Interviewer: The target is a histidine phosphatase family protein from Actinomycetota, with this sequence: MLILLRHGQTTANAQALLQGHIDLPLDNEGVAQAMRCGVHIRSQYPNARVVSSPLQRAQQTAAAISDEVEVDERFIELNYGDWDGVALREVDQQQWAQWRQDPHFRPPNGETLVELDVRVRPALEELFAESKERDIVVVSHVSPIKCAITWALGVGPEVTWRCHLDRASICRVSHGARGPSLSGMNETAHLL
The binder is a 64-residue minibinder, and its starting sequence reads: SEFEKRRQKLIEFAKNLLEGDVPEEEDLKMLEMLQKILESEDVTEEDLDEIEKKLDEYASKNFI
Where do the two meet?

Designer: On the target, the site combines helix residues, including Asn13, Leu88, Arg89, Glu90, Gln93, Trp96 and Arg100, with the loop Ala16-Leu17-Leu18 and the stretch around His164 and Arg167. It is part greasy, part charged. The binder covers it with its first and third helices and its last residue, Ile64. Structures and binding effects alike are computed, the effects from how a structure prediction model scored the interface; nothing here is measured.

Interviewer: Round one puts glutamine in place of Asp56, on the binder's third helix. Judge this variant: does predicted binding to the target drop?

Designer: Yes, the model has it dropping plainly, so the parent sequence stays as it is. Asp56 rests against the target's Ala16 and forms a salt bridge with Arg89. Gln56 only grazes Gln15, Ala16 and Arg89. The likely reason is charge: glutamine is neutral and can't pair ionically with arginine.

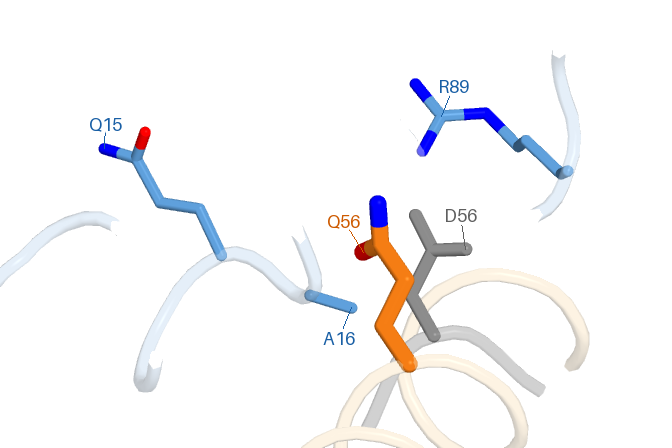
Glutamine in place of Asp56, near the target's Gln15, Ala16 and Arg89, with the old side chain gray, the new one orange and the target's residues blue. In every panel, a dashed line is a polar contact in that particular model; a bond that most other predictions lack is treated as absent in the text.

Interviewer: Next, three replacements together in the same parent: glutamine for Phe13 on the first helix, aspartate for Lys61 on the third, and phenylalanine for Ile64 at the chain's end. Does the set weaken or strengthen predicted binding?

Designer: It weakens it, by a large margin in the model, and the parent sequence is kept. Phe13 lies on Leu88, Arg89 and Gln93 of the target. Ile64 touches Ala16, Leu17 and Leu18, while its backbone hydrogen-bonds to Arg6 and Asn13. Lys61 has only slight contact with His164 and Arg167. The model finds no reliable placement for the variant, so its new contacts can't be read, nor can blame be divided among the three.

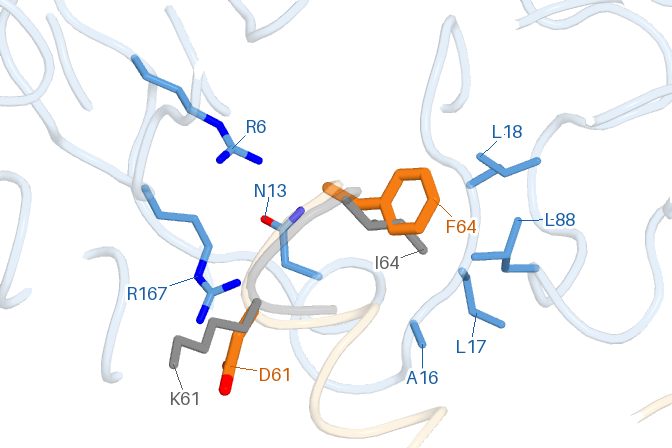
Phenylalanine in place of Ile64 and aspartate in place of Lys61, near target residues including Arg6, Asn13, Leu17, Leu18 and Arg167.

Interviewer: Another trio: isoleucine for Leu10 and histidine for Asn16, both on the first helix, and arginine for Asp56. If these were made, would predicted binding suffer?

Designer: Yes, it would suffer badly by the model's estimate, and the parent sequence doesn't change. Leu10 has no steady target contact. Asn16 is busy: its side chain hydrogen-bonds to Gln93, both side chain and backbone, and sits on Trp96, while its own backbone bonds to Arg100. The predicted pose is too uncertain to show what replaces this. One plausible contributor is arginine at position 56, which brings positive charge towards the target's Arg89, but the round doesn't isolate it.

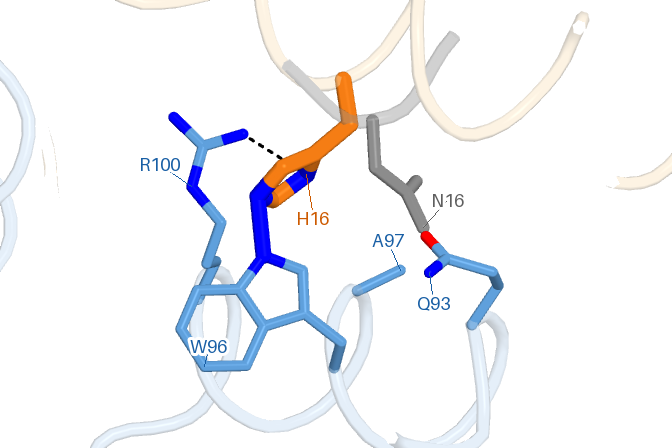
Histidine in place of Asn16, near the target's Gln93, Trp96, Ala97 and Arg100.

Interviewer: Now tyrosine in place of Glu52, on the third helix. What is the expected binding outcome?

Designer: Probably diminished binding, a plain loss, so the parent sequence carries on. Glu52 lies against the target's Arg89 and forms a salt bridge with it, though it also sits near Glu90, a like charge. Tyr52 still touches Arg89 and hydrogen-bonds to it, but the salt bridge is gone, and Asp56 loses its contact with Ala16. Perhaps the bulky ring disturbs its surroundings.

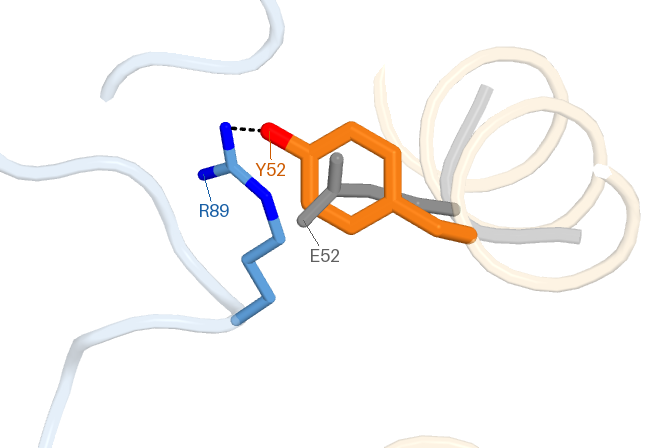
Tyrosine in place of Glu52, beside the target's Arg89.

Interviewer: Glycine in place of Phe13 comes next, alone. Could you say whether the binder is predicted to attach better than before?

Designer: No, it is predicted to attach less well, plainly so, and the parent sequence remains. Phe13 covers Leu88, Arg89 and Gln93. Glycine has no side chain to cover anything, which probably explains the loss, though the variant's pose is itself uncertain.

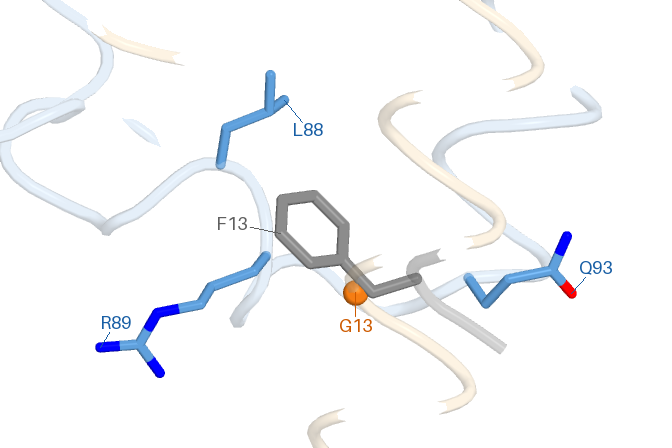
Glycine in place of Phe13, near the target's Leu88, Arg89 and Gln93.

Interviewer: Then methionine in place of Lys9, on the first helix. Judge it: does predicted binding drop?

Designer: No, it holds about steady in the model. With no gain, the parent sequence is retained. Lys9 forms a salt bridge with the target's Glu90; Met9 gives that up and rests on Arg89 instead. The new contact may roughly compensate for the lost charge pair.

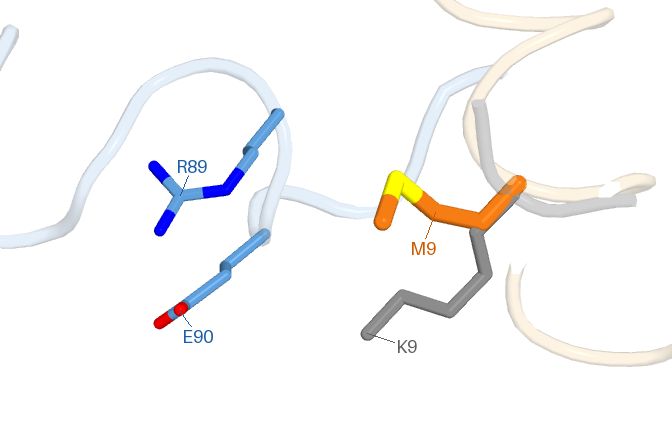
Methionine in place of Lys9, near the target's Arg89 and Glu90.

Interviewer: The next round combines tyrosine for Glu52, glutamine for Asp56 and isoleucine for Phe63, all on the third helix. Does that weaken or strengthen predicted binding?

Designer: It weakens it greatly, the model says, and the parent sequence stands. The first two replacements each looked harmful alone. Together they remove both acids that pair with the target's Arg89, a likely part of the problem. Phe63 touches Leu88, but isoleucine's own effect is hidden here, and no trustworthy pose emerges.

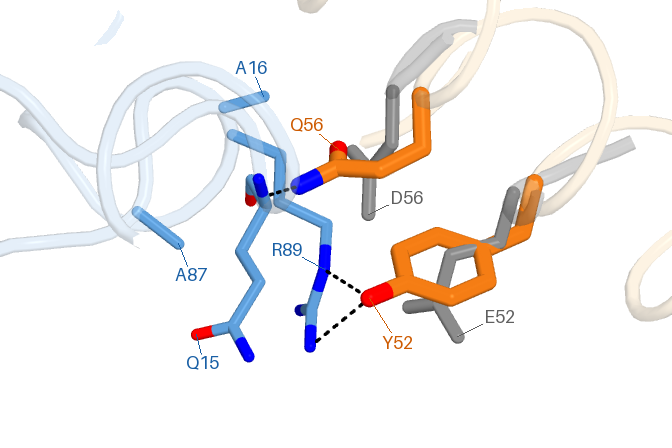
Glutamine in place of Asp56 and tyrosine in place of Glu52, near the target's Gln15, Ala16, Ala87 and Arg89.

Interviewer: Glutamine in place of Phe13 returns, this time by itself. If it were made, would predicted binding suffer?

Designer: Yes, severely, according to the model; the parent sequence is unchanged. The contacts with Leu88, Arg89 and Gln93 can no longer be placed with confidence. Glutamine is polar and lacks the aromatic ring, so it probably makes a poor partner for Leu88.

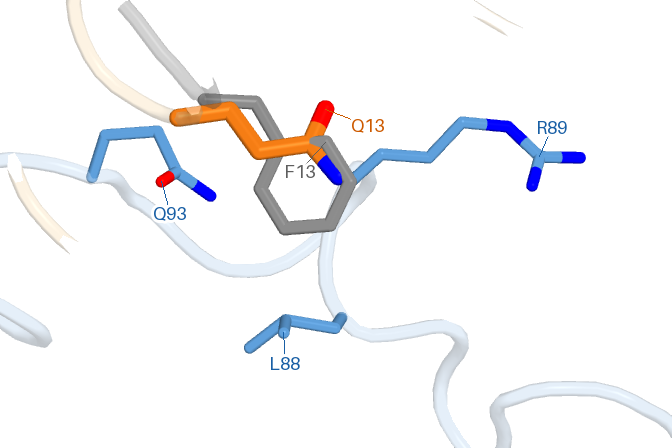
Glutamine in place of Phe13, near the target's Leu88, Arg89 and Gln93.

Interviewer: Three more together: lysine for Asp56, lysine for Ser60 on the same helix, and arginine for Ile64. What is the expected outcome?

Designer: Probably much diminished binding, so the parent sequence is kept. Ser60 sits on Ala16; its side chain hydrogen-bonds to the backbone of Asn13, and its backbone to Arg167. The set adds three positive charges near a site containing Arg6, Arg89 and Arg167, and repulsion is a reasonable suspicion. The model settles on no clear pose, and the three effects can't be separated.

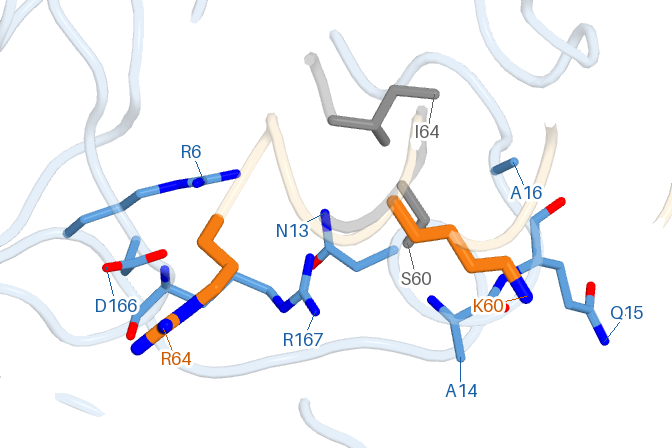
Arginine in place of Ile64 and lysine in place of Ser60, laid onto the earlier design's pose, near target residues including Arg6, Asn13, Ala16 and Arg167.

Interviewer: Leucine in place of Ile64 is a much gentler replacement. Is the binder predicted to attach better than before?

Designer: Yes, it is predicted to attach better, and this variant becomes the parent sequence. The backbone bonds to Arg6 and Asn13 persist, as do the contacts with Ala16, Leu17 and Leu18. Leu64 also reaches the target's Leu88. That extra greasy contact probably helps.

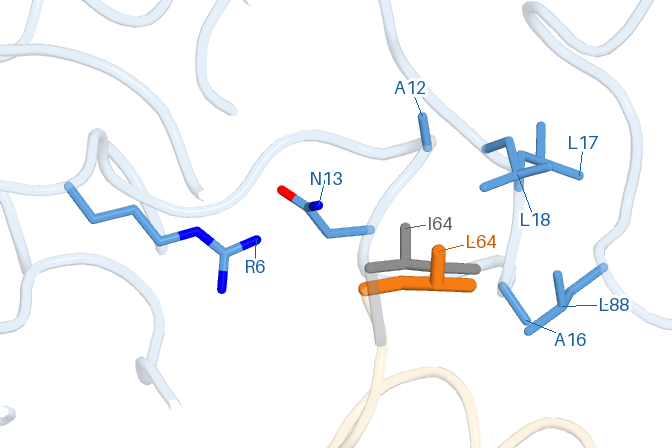
Leucine in place of Ile64, near target residues including Arg6, Asn13, Leu17, Leu18 and Leu88.

Interviewer: With Leu64 in place, aspartate is tried for Phe13. Judge it: does predicted binding drop?

Designer: Yes, it drops sharply in the model, and the Leu64 parent sequence continues. Asp13 does form a salt bridge with the target's Arg89, but it also comes close to Glu90, a like charge, and the whole pose shifts. The new pairing apparently doesn't repay the loss of the large aromatic side chain.

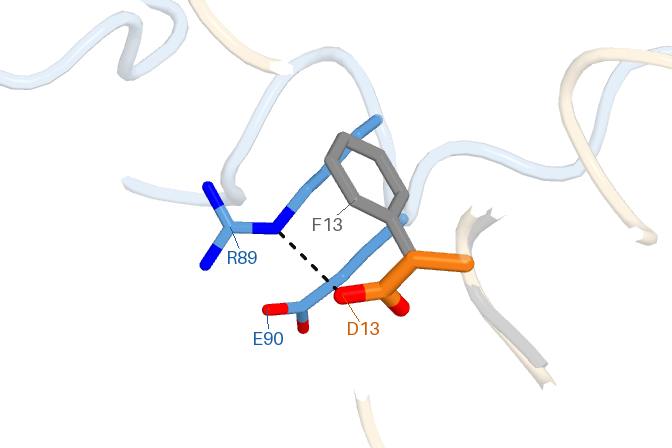
Aspartate in place of Phe13, with the old binder laid onto the new pose, near the target's Arg89 and Glu90.

Interviewer: A charge-swapping round follows: glutamate for Lys9, lysine for Glu52, and tyrosine for Phe63. Does it weaken or strengthen predicted binding?

Designer: It weakens it, plainly, so the parent sequence stays. Glu9 loses the salt bridge to Glu90. Lys52 still touches Arg89, but now as a like charge. Tyr63 keeps Phe63's contact with Trp96 and adds Leu88, while Leu64 loses Leu88. The unfavorable charges are the likelier culprits, though the round doesn't prove it.

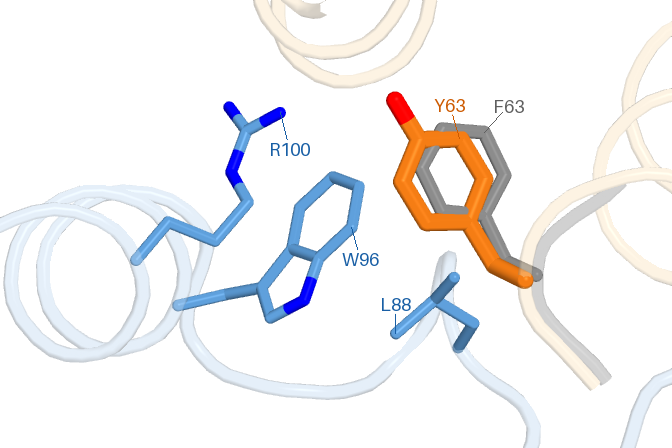
Tyrosine in place of Phe63, near the target's Leu88, Trp96 and Arg100.

Interviewer: Now three alanines: for Glu12 and Glu19 on the first helix, and for Ser60. If these were made, would predicted binding suffer?

Designer: No, it would hold about steady in the model, and the parent sequence is not replaced. Ala12 still touches Gln93, as Glu12 does. Glu19 only brushes Arg100 in this parent, so little is lost there. Ala60 gives up the side-chain bond to Asn13's backbone but keeps its contact with Ala16 and its backbone bond to Arg167. Those surviving contacts may be enough.

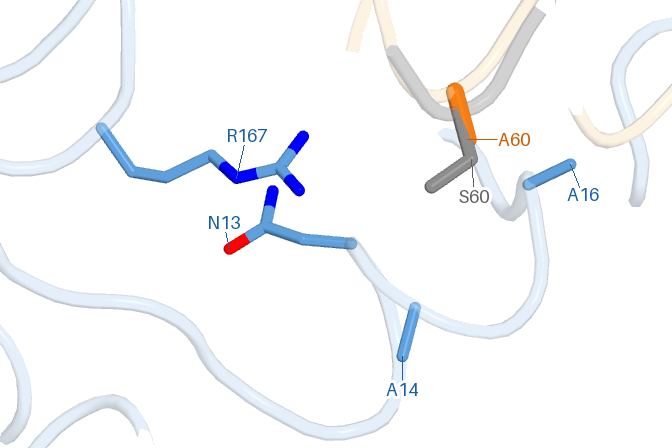
Alanine in place of Ser60, near the target's Asn13, Ala14, Ala16 and Arg167.

Interviewer: Aspartate in place of Glu52 keeps the charge and shortens the side chain. What is the expected outcome?

Designer: Probably much diminished binding; the parent sequence holds its place. Asp52 is still modelled touching Arg89 and forming the salt bridge, just as Glu52 does. The listed contacts therefore don't explain the size of this loss.

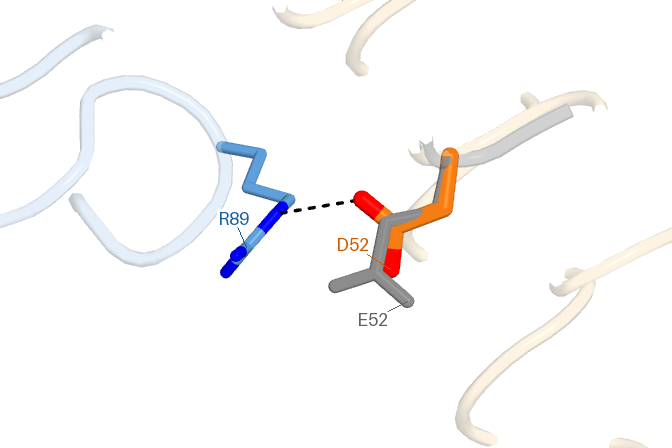
Aspartate in place of Glu52, beside the target's Arg89.

Interviewer: Next, alanine for Glu12, alanine for Gly20 near the end of the first helix, and isoleucine for Phe63. Is the binder predicted to attach better than before?

Designer: Yes, the prediction improves, and all three replacements enter the parent sequence. Ala12 keeps the contact with Gln93, and Ile63 keeps the one with Trp96. Ala20 now rests on Arg100, which Gly20 barely reached. Asn16 also trades its backbone bond to Arg100 for a side-chain one. The added methyl at position 20 may help, but the credit belongs to the set.

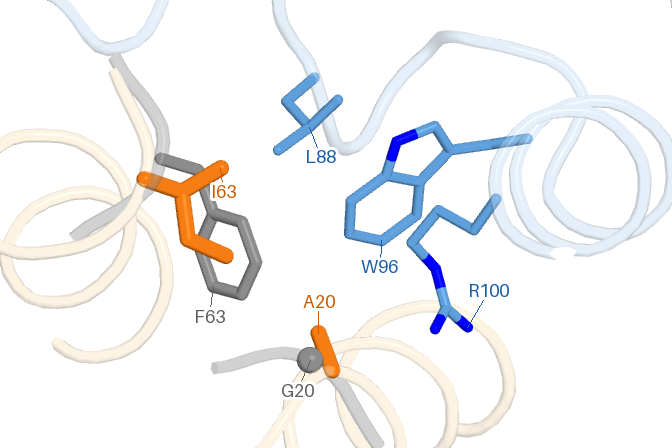
Isoleucine in place of Phe63 and alanine in place of Gly20, near the target's Leu88, Trp96 and Arg100.

Interviewer: On that new parent, leucine replaces Ala59, on the third helix. Judge it: does predicted binding drop?

Designer: Yes, sharply in the model, so the parent sequence is kept. Leu59 gains fuller contact with the target's Ala16 and Leu88, which Ala59 only skims. Yet Asn16 loses its hydrogen bond to Arg100, Ser60 leaves Ala16, and Leu64 leaves Leu18. The larger side chain probably crowds a tight spot.

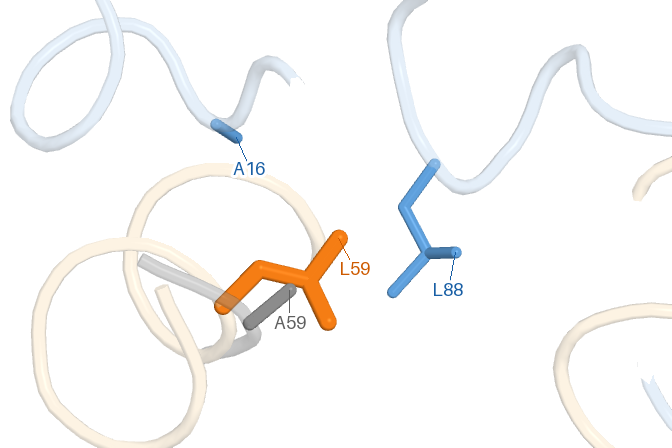
Leucine in place of Ala59, near the target's Ala16 and Leu88.

Interviewer: Alanine in place of Glu19, now on its own. Does it weaken or strengthen predicted binding?

Designer: Neither; the model has it about steady, and the parent sequence remains. In this parent Glu19 forms a salt bridge with the target's Arg100. Alanine loses it, and Asn16's bond to Arg100 goes too. That so little changes suggests these links contribute modestly.

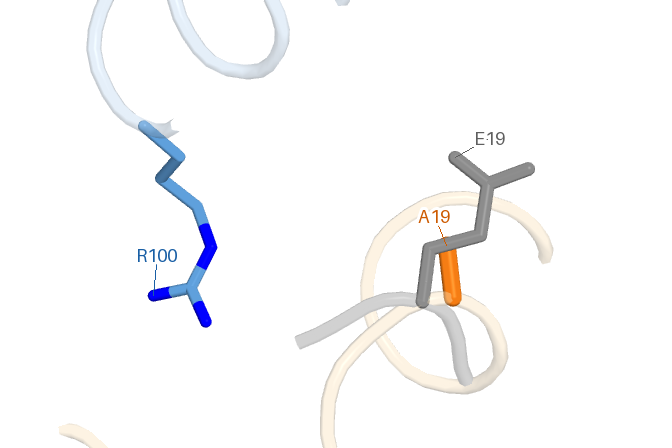
Alanine in place of Glu19, near the target's Arg100.

Interviewer: And glutamate for Lys5 on the first helix, isoleucine for Glu52, and alanine for Ser60. If these were made, would predicted binding suffer?

Designer: No, it would stay about the same, so the parent sequence isn't displaced. Position 5 has no steady target contact either way. Ile52 loses the salt bridge but still lies on Arg89, and Ala60 again keeps Ala16 and the backbone bond to Arg167. The retained contacts may offset the losses, though effects within the set could also cancel.

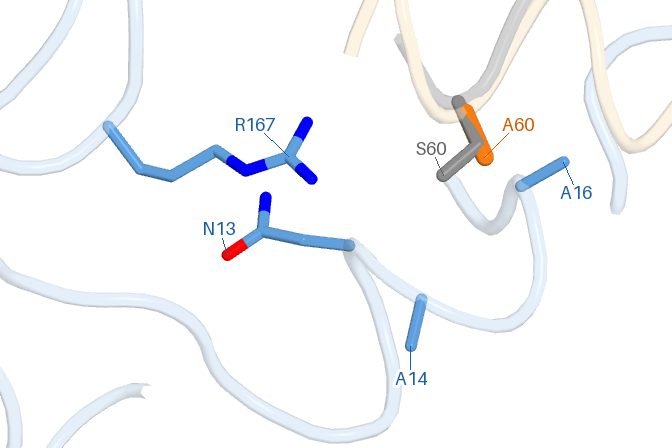
Alanine in place of Ser60, near the target's Asn13, Ala14, Ala16 and Arg167.

Interviewer: Which design finishes as the overall best?

Designer: The parent sequence from the round that brought in Ala12, Ala20 and Ile63, on top of Leu64. It is predicted to bind far better than the start, with a confident modelled interface.
Its sequence is: SEFEKRRQKLIAFAKNLLEADVPEEEDLKMLEMLQKILESEDVTEEDLDEIEKKLDEYASKNIL

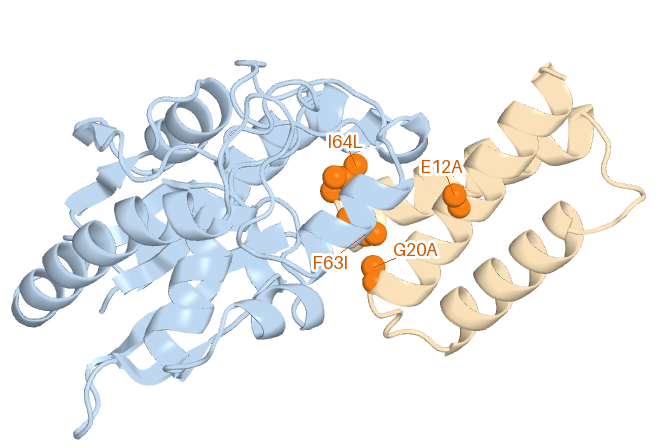
The whole final complex, with the target pale blue, the binder pale orange and the side chains that differ from the start as orange spheres.

Interviewer: So what does this target want from a binder?

Designer: The predictions favor a large aromatic at position 13, over Leu88, Arg89 and Gln93: glycine, glutamine and aspartate all look worse there. At position 64 they favor leucine, which reaches the greasy patch of Ala16, Leu17, Leu18 and Leu88. Phenylalanine and arginine there appear only in failing sets, so the case against them is weaker.

Facing Arg89, they favor an acid at position 56; neutral glutamine alone is costly. Position 52 is subtler: glutamate beats tyrosine and aspartate, yet isoleucine is tolerated within a set, so charge isn't the whole story. Asn16 is worth keeping for its bonds to Gln93, though histidine was never tested alone.

Small residues suit positions 59 and 60. Leucine at 59 looks harmful, while alanine at 60 is tolerated in two sets. Alanine at 12 and 20 and isoleucine at 63 come recommended only as a group. Positions 9 and 19 look forgiving, since each can lose its salt bridge at little predicted cost. What to avoid, on these predictions, is polar or missing bulk at 13, extra bulk at 59, and, more tentatively, added positive charge near the target's arginines.